Researcher: The target is an alkylhydroperoxidase AhpD family core domain-containing protein from Halobellus.

Target sequence: MARVDLLDPNESDDPDVREFAPKVTAPDGSVGKHFQAETHFPEVMMKVYEARLDLARKGDLGTELFTKLAVAVSMANECKYCTGAYAKQLSPRLGGDEATREWQLALASGDLDGDEALVIDFALDALDDPAAVTDEDFETLREACGFTDETFVELLYAVNIVSGYNRVTMATDLGYDHDYPEEWADPDSYPAGFRRSAWPS

Starting minibinder, 73 residues: NELEELIKENGEEAEEMFEEFKEKAKEARKNGEKLSDMDMYELFVEMLNGVDLPPDVKDEIKEGFLDYLDMFF

A model of the two together, with the target as the first chain:
Amino acid sequence: MARVDLLDPNESDDPDVREFAPKVTAPDGSVGKHFQAETHFPEVMMKVYEARLDLARKGDLGTELFTKLAVAVSMANECKYCTGAYAKQLSPRLGGDEATREWQLALASGDLDGDEALVIDFALDALDDPAAVTDEDFETLREACGFTDETFVELLYAVNIVSGYNRVTMATDLGYDHDYPEEWADPDSYPAGFRRSAWPS
Amino acid sequence: NELEELIKENGEEAEEMFEEFKEKAKEARKNGEKLSDMDMYELFVEMLNGVDLPPDVKDEIKEGFLDYLDMFF
């Protein structure tokens, strides 16, 4: 059971919240639990939400890679709720939940290749220990993937915003409400050697 | 939202299709059927194919729909 009350933004007395609520109301009329929890502090919720959309849509990384990064960060932080949330978004882009699961396991086993593997490795290194990131790490992405200073800032903001959502949803103990299979979002479902989060265990 | 604006720019038939899509999604939920994001995408594409629009415009609307789904996290 969630550690805060879940509020329907569509029933708020605050006209700014009511104006915002359609943006987070799915076509079937449902509102995700994390939005319901965040509705307690709507001004910040709305700003963080808009920043996430801009990171997903307006940058050089593109929406699919952003979503893959969001799955990777959420897995590394062991956030079941957010792993499932981003995996469900990835599934229509990859052709279904089974394709997403295959990708998820390849990530966790170190079997990804190409540009996305380099980008995700950088992102997870920055998540784990940002002070240990080197000039060589930057040069690798500049040369192999054509990263610019703007692309690096975009990537680091993406890591930060997803990790922030992981923190909120884990600490509030939200129940799983995604259509991606819950057992596949569970950290126990992927290789034990996968990178752990930077926060204390 | 950007998808609703794109659909409005492409005519009344497209708008009616999108409203019907949303009603079908709501009805499925009322009947206890949770449509996945993949199910919603497939339904939307099927309904969009029935609208008289150029293929390149339909491709743009399909991409807009994927971005629309990501709004609901």
């Amino acid at each position: 059971m969630a550690r805060v009350d879940l509020l329907d933004p569509n029933e708020s007395d605050d006209p700014d919240v009511r104006e915002f609520a359609p943006k987070v109301t799915a076509p079937d009329g449902s509102v995700g639990k994390h939005f319901q929890a965040e509705t307690h502090f709507p001004e910040v919720m709305m700003k963080v939400y808009e920043a996430r959309l801009d990171l997903a849509r307006k940058g050089d990384l593109g929406t699919e890679l952003f979503t893959k990064l969001a799955v990777a960060v959420s897995m590394a932080n062991e956030c079941k709720y957010c792993t499932g949330a981003y995996a469900k978004q990835l599934s229509p882009r990859l052709g279904g939940d089974e394709a997403t699961r295959e990708w998820q396991l390849a990530l966790a086993s170190g079997d990804l290749d190409g540009d996305e593997a380099l980008v995700i490795d950088f992102a997870l290194d920055a998540l784990d220990d940002p002070a240990a990131v080197t000039d060589e790490d930057f040069e690798t992405l500049r040369e192999a993937c054509g990263f610019t200073d703007e692309t690096f800032v975009e990537l680091l903001y993406a890591v930060n915003i997803v990790s922030g959502y992981n923190r909120v949803t884990m600490a509030t103990d939200l129940g799983y409400d995604h259509d991606y299979p819950e057992e596949w979002a569970d950290p126990d479902s992927y290789p034990a050697g996968f990178r752990r989060s930077a926060w204390p265990s | 939202n950007e998808l609703e604006e794109l659909i409005k720019e492409n005519g009344e038939e497209a708008e009616e299709m999108f409203e019907e899509f949303k009603e079908k999604a709501k009805e499925a939920r009322k009947n206890g059927e949770k449509l996945s994001d993949m199910d919603m995408y497939e339904l939307f594409v099927e309904m969009l194919n029935g609208v008289d629009l150029p293929p390149d415009v339909k491709d743009e609307i399909k991409e807009g729909f994927l971005d629309y789904l990501d709004m609901f996290f």

Where is the site?

Modeller: It spans several target helices and neighbouring loops, mixing charged and nonpolar side chains. Every structure and binding outcome here is a computed prediction, not a measurement.

Researcher: Substitutions are always in the binder, and the residues they contact are the target's. The first step combines R29E, D37N, L66V and F73Y. Arg29 (helix 2) hydrogen-bonds to Asp28's backbone, Asp37 (helix 3) salt-bridges Lys88, Leu66 (helix 4) touches Pro92 and Arg93, and terminal Phe73 nestles among His34, Phe35, Arg52, Ala85, Tyr86 and Tyr165. Which binds more strongly, variant or start?

Modeller: Neither; they look equivalent in the predictions, so the start remains the current lead. Glu29 loses the hydrogen bond, Asn37 the salt bridge, and Tyr73 some packing. New bonds from binder Lys34 to Asp28 and Ser30 may compensate.

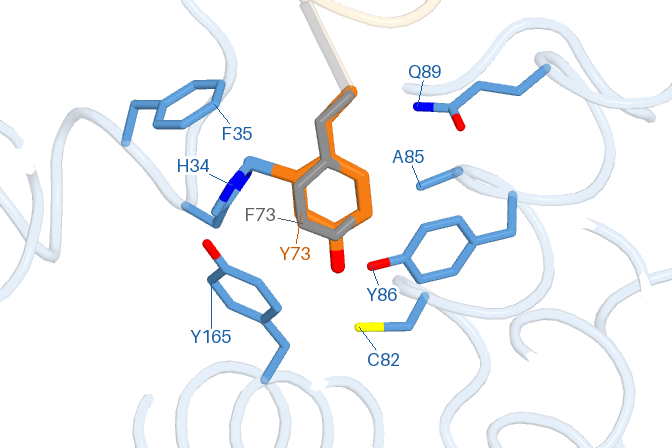
F73Y, with the old side chain gray, the new one orange, and target residues including His34, Phe35 and Tyr86 blue. In every panel, a dashed line is a polar contact in that particular model; some don't hold up in repeat predictions, and the text doesn't count them.

Researcher: Is F73N alone, at that largely aromatic patch, harmful or helpful?

Modeller: Helpful, by prediction, and it becomes the current lead. Asn73 hydrogen-bonds to Gln89 and Ala85's backbone, while its own backbone bonds to His34 and Arg52. A small polar residue may anchor the terminus better than a ring.

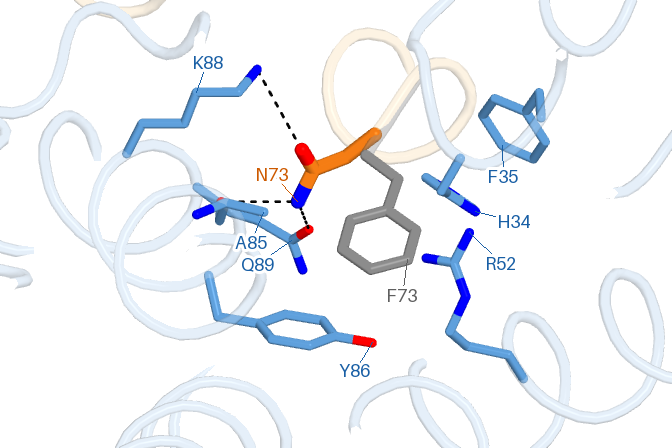
F73N beside target His34, Arg52, Ala85 and Gln89.

Researcher: Y68I with N73T replaces that asparagine and helix 4's Tyr68, which rests on Pro27. Does this strengthen or weaken binding?

Modeller: It is predicted to weaken it greatly. The binder cannot be placed reliably, so contacts offer no explanation, and neither substitution can be singled out.

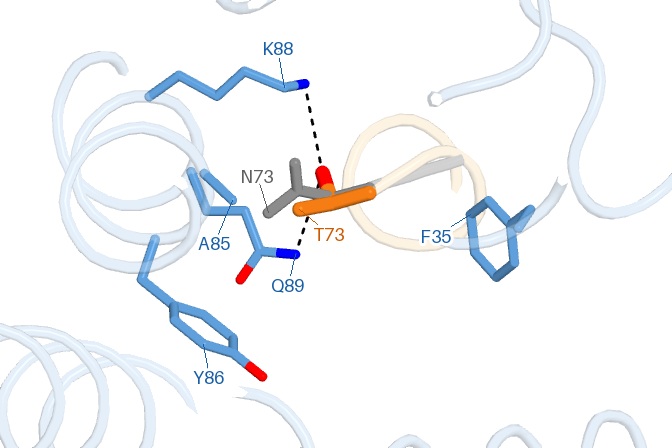
N73T beside target Phe35, Ala85 and Gln89.

Researcher: F72Q replaces a helix 4 ring lying along target Lys23 through Pro27. Better, worse or a tie?

Modeller: Worse, as modelled. Gln72 keeps Val24, Thr25 and Ala26 but misses Lys23 and Pro27. A flexible amide probably covers this stretch less well than a broad nonpolar ring.

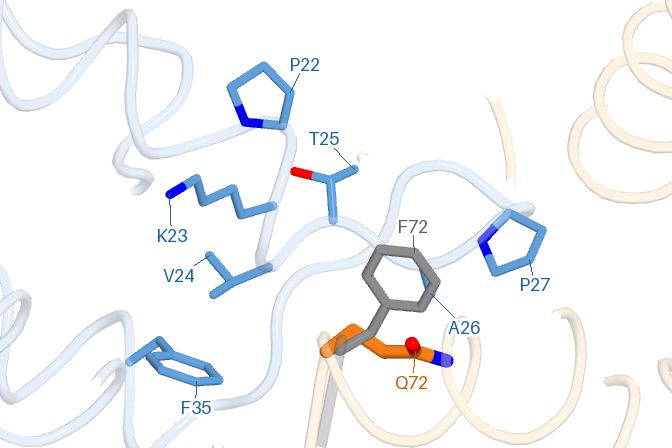
F72Q beside target Lys23, Val24, Ala26 and Pro27.

Researcher: D70M removes a helix 4 aspartate that touches Gln89 and salt-bridges Arg93. Does the variant bind more tightly than the current lead?

Modeller: No, about as tightly in the prediction, so it is not kept. Met70 meets Ala56, Thr63 and Gln89, and the added packing plausibly offsets the lost charge pair.

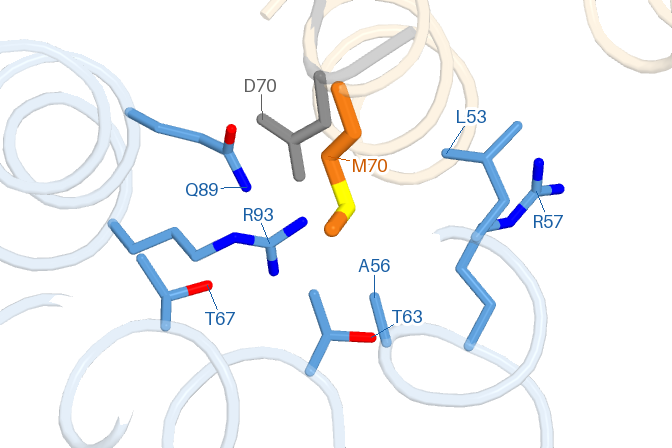
D70M beside target Ala56, Thr63, Gln89 and Arg93.

Researcher: Take K22V, Y68M, D70V and F72E. Lys22 in helix 2 grazes Pro27, Tyr68 and Phe72 lean on it, and Asp70 pairs with Arg93. Tighter or looser?

Modeller: Much looser, by prediction. Met68 still meets Pro27, but Val70 trades the salt bridge for contact with Thr63, and Glu72 retains only Ala26. Losing the ring at 72 probably contributes, given F72Q.

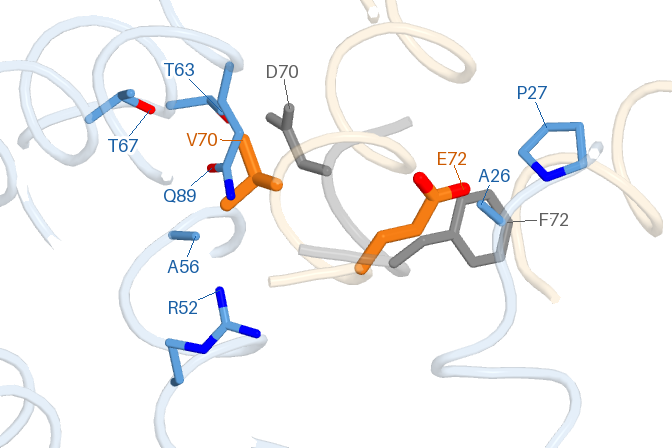
F72E and D70V beside target Ala26, Pro27, Arg52 and Thr63.

Researcher: Next come K26R, K34Q, D70E and F72L. Lys26 in helix 2 touches Asp28, loop residue Lys34 bonds to Asp177 and Asp179, Asp70 holds Arg93, and Phe72 covers Lys23 through Pro27. Which ranks stronger, variant or current lead?

Modeller: The current lead is predicted to bind more strongly. Arg26 and Glu70 preserve their contacts, but Gln34 switches to Asp28 and Leu72 reaches only Val24 and Ala26. Hydrophobicity alone may not suffice at 72, though the lysine's lost bonds could also matter.

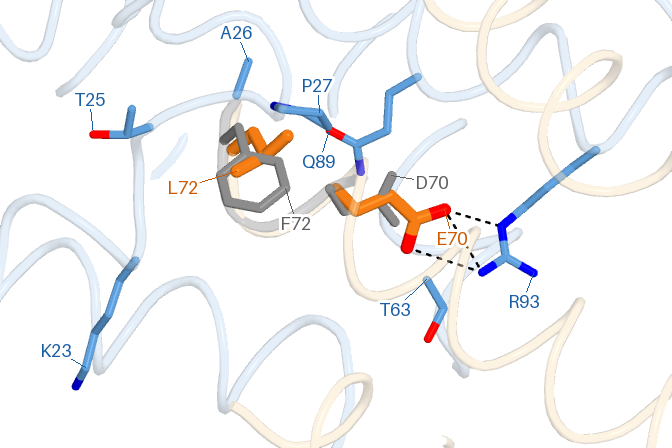
F72L and D70E beside target Ala26, Pro27, Gln89 and Arg93.

Researcher: Consider S36L, M38L, L66V and N73R. Loop residue Ser36 touches Asp179, Met38 in helix 3 touches Pro92 and Gly95, Leu66 meets Pro92 and Arg93, and Asn73 bonds to Ala85 and Gln89. Harmful or helpful?

Modeller: Very harmful, as computed. Arg73 pairs with Asp179 but lacks asparagine's side-chain hydrogen bonds, Leu38 has no lasting contact, and binder Asp39 takes over Lys88 from Asp37. Arginine may be too long here, but its effect is not isolated.

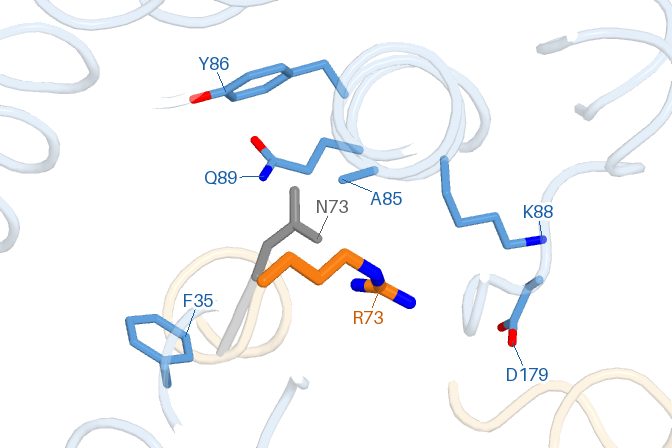
N73R beside target Lys88, Gln89 and Asp179.

Researcher: What about L3F, K26I, D37G and D70M? Leu3 in helix 1 has no stable contact, Lys26 touches Asp28, and Asp37 and Asp70 pair with Lys88 and Arg93 respectively. Is binding strengthened or weakened?

Modeller: Predicted to be weakened. Gly37 only skims the target, and binder Asp39 sits near the like-charged Asp179. Since D70M alone is neutral, losing the Lys88 salt bridge is a plausible contributor, although other changes accompany it.

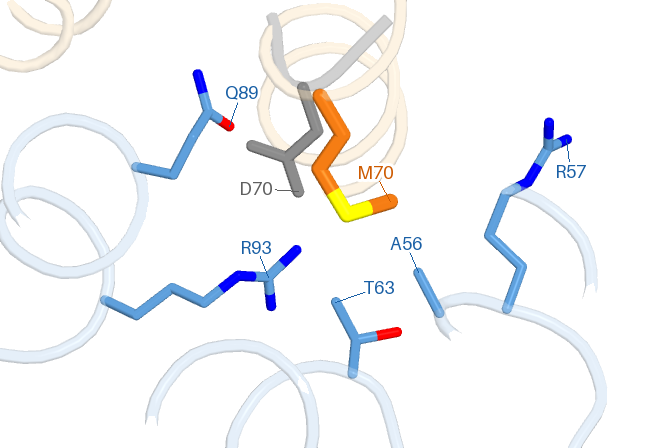
D70M beside target Ala56, Arg57, Thr63 and Gln89.

Researcher: Now A25G, S36R, D67T and Y68V. Ala25 in helix 2 touches Pro27 and Asp28, Ser36 meets Asp179, Asp67 in helix 4 bonds to Arg57 and Arg93, and Tyr68 rests on Pro27. Better, worse or a tie?

Modeller: Worse, in the prediction. Gly25 and Val68 lose steady contact, and Thr67 lacks the Arg93 salt bridge, though Arg36 gains one with Asp97. Thinner packing around target Pro27 may be part of the cost.

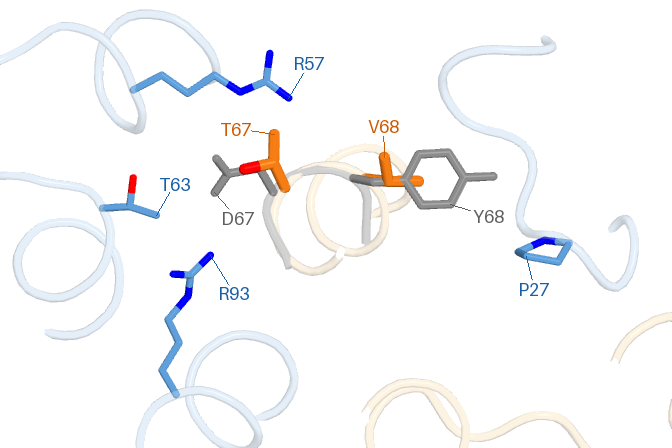
D67T and Y68V beside target Pro27, Arg57 and Arg93.

Researcher: Another step combines L35Y, D37Q, M40F and Y41F. Loop residue Leu35 brushes Asp179; in helix 3, Asp37 pairs with Lys88, Met40 touches Pro27 and Asp28, and Tyr41 meets Pro92. Does this bind more tightly?

Modeller: No, predicted binding is about the same, and the current lead stays. Phe40 and Phe41 keep the same partners, and Gln37 lies against Lys88 without a salt bridge. Preserved packing may explain the tolerance.

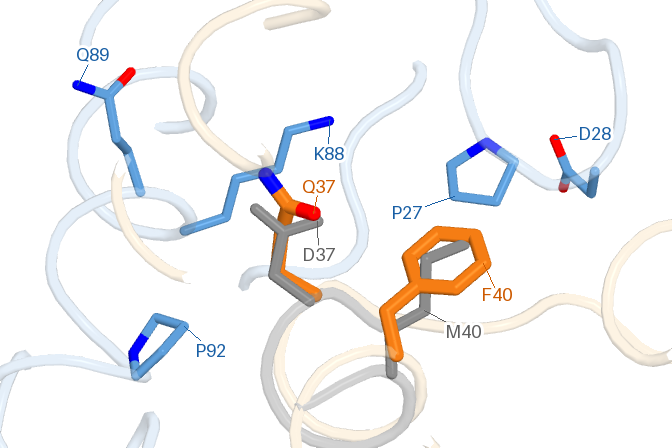
D37Q and M40F beside target Pro27, Asp28 and Lys88.

Researcher: D70M with M71E changes neighbours in helix 4. Asp70 contacts Gln89 and Arg93, while Met71 bonds to Tyr49 through its own backbone. Tighter or looser?

Modeller: Tighter, as modelled, and both are carried forward. Met70 settles against Leu53, Ala56, Thr63 and Phe66. Glu71 keeps the Tyr49 bond and salt-bridges Arg57, while binder Glu63 picks up Arg93. Because D70M alone ties, M71E appears to make the difference, perhaps through its charge pair, though it may need Met70 beside it.

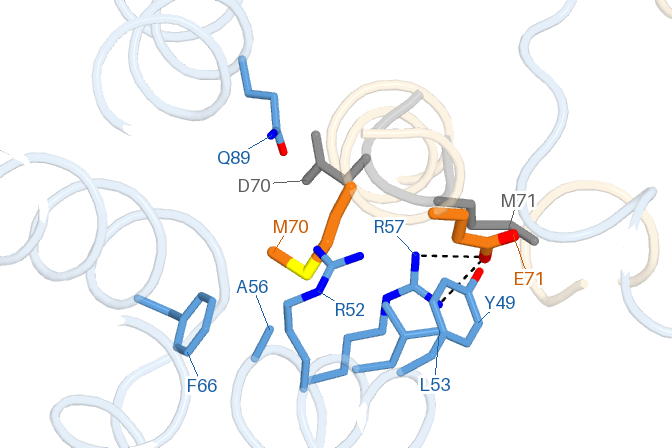
D70M and M71E beside target Tyr49, Leu53, Arg57 and Phe66.

Researcher: Rank N1S, S36G, D39E and N49D together against that current lead. Ser36 touches Asp179, while terminal Asn1 and helix 3's Asp39 and Asn49 make no lasting contact.

Modeller: The variant is predicted to bind more strongly, and all four are kept. Gly36 only brushes Asp179, and the others still lack stable contacts. Binder Lys34 gains bonds to Asp28 and Ser30, so glycine might let its loop adjust, but the contacts do not establish which substitution helps.

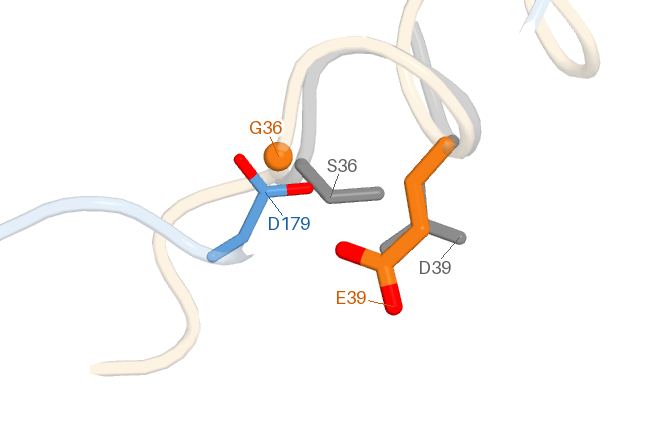
S36G and D39E with target Asp179.

Researcher: Are F21I, K22R, M38G and L66F together harmful or helpful? Phe21 and Lys22 in helix 2 rest on Pro27, Met38 on Pro92 and Gly96, and Leu66 on Pro92 and Arg93.

Modeller: Severely harmful, by prediction. Arg22 and Phe66 keep their partners, but Ile21 loses Pro27 and Gly38 offers only a backbone bond to Asp179. Removing nonpolar cover from both target prolines at once is a likely reason.

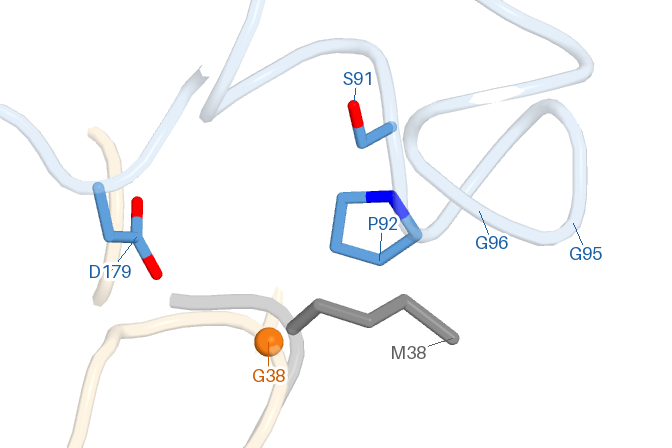
M38G with target Pro92, Gly96 and Asp179.

Researcher: L69Y replaces a helix 4 leucine lying against Gln89 and Pro92. Does it strengthen or weaken binding?

Modeller: It is expected to weaken it. Tyr69 keeps only Pro92, binder Met70 loses Phe66, and binder Asp67 moves its salt bridge from Arg93 to Arg57. The larger ring may disturb how the helix sits.

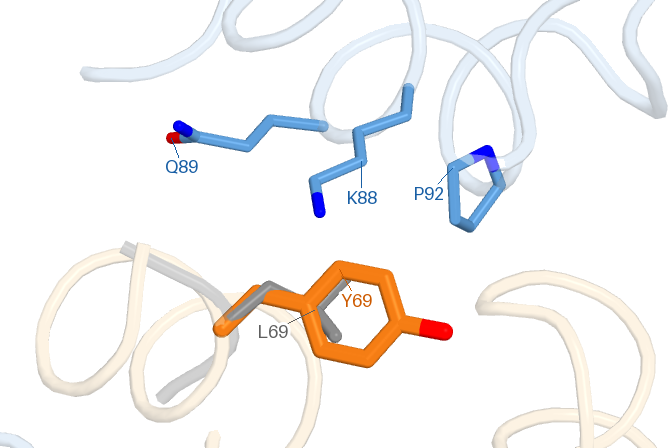
L69Y beside target Lys88, Gln89 and Pro92.

Researcher: Y68F removes the hydroxyl from the helix 4 tyrosine on Pro27. Better, worse or a tie?

Modeller: A predicted tie, so Tyr68 stays. Phe68 still covers Pro27, suggesting that the hydroxyl adds little to the ring's contribution.

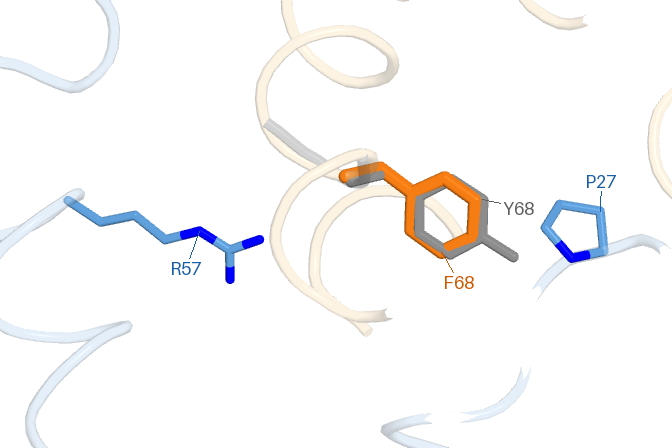
Y68F beside target Pro27 and Arg57.

Researcher: Which design is best overall?

Modeller: The one carrying N1S, S36G, D39E, N49D, D70M, M71E and F73N. It is predicted to bind far better than the start, with a confidently modelled interface.

Its sequence: SELEELIKENGEEAEEMFEEFKEKAKEARKNGEKLGDMEMYELFVEMLDGVDLPPDVKDEIKEGFLDYLMEFN

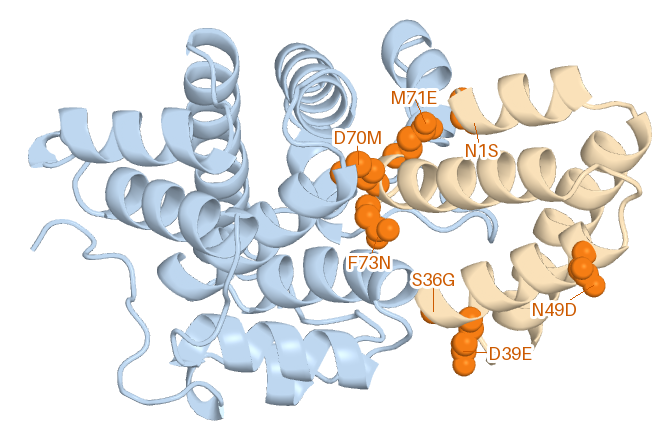
The final complex, with the target pale blue, the binder pale orange, and side chains that differ from the start as orange spheres.

Researcher: What does this target want from a binder?

Modeller: The predictions favor an interface built around helix 4 and the terminus: leucine at binder position 69, methionine at 70 against target Ala56 and Phe66 together with glutamate at 71 facing Arg57, phenylalanine at 72, and a small hydrogen-bonding asparagine at 73. Binder Glu63 and Asp67 supply negative charge for target Arg93.

They also favor covering both target prolines: Pro27 with rings at binder positions 21, 68 and 72, and Pro92 with binder Met38, Tyr41, Leu66 and Leu69. Binder position 68 accepts tyrosine or phenylalanine, and 37 appears to tolerate an amide.

The clearest things to avoid are glutamine at 72 and tyrosine at 69, each predicted to hurt alone. Leucine or glutamate at 72, threonine or arginine at 73, losing the rings at 21 or 68, and glycine at 25, 37 or 38 also look risky, though that evidence comes only from combined substitutions.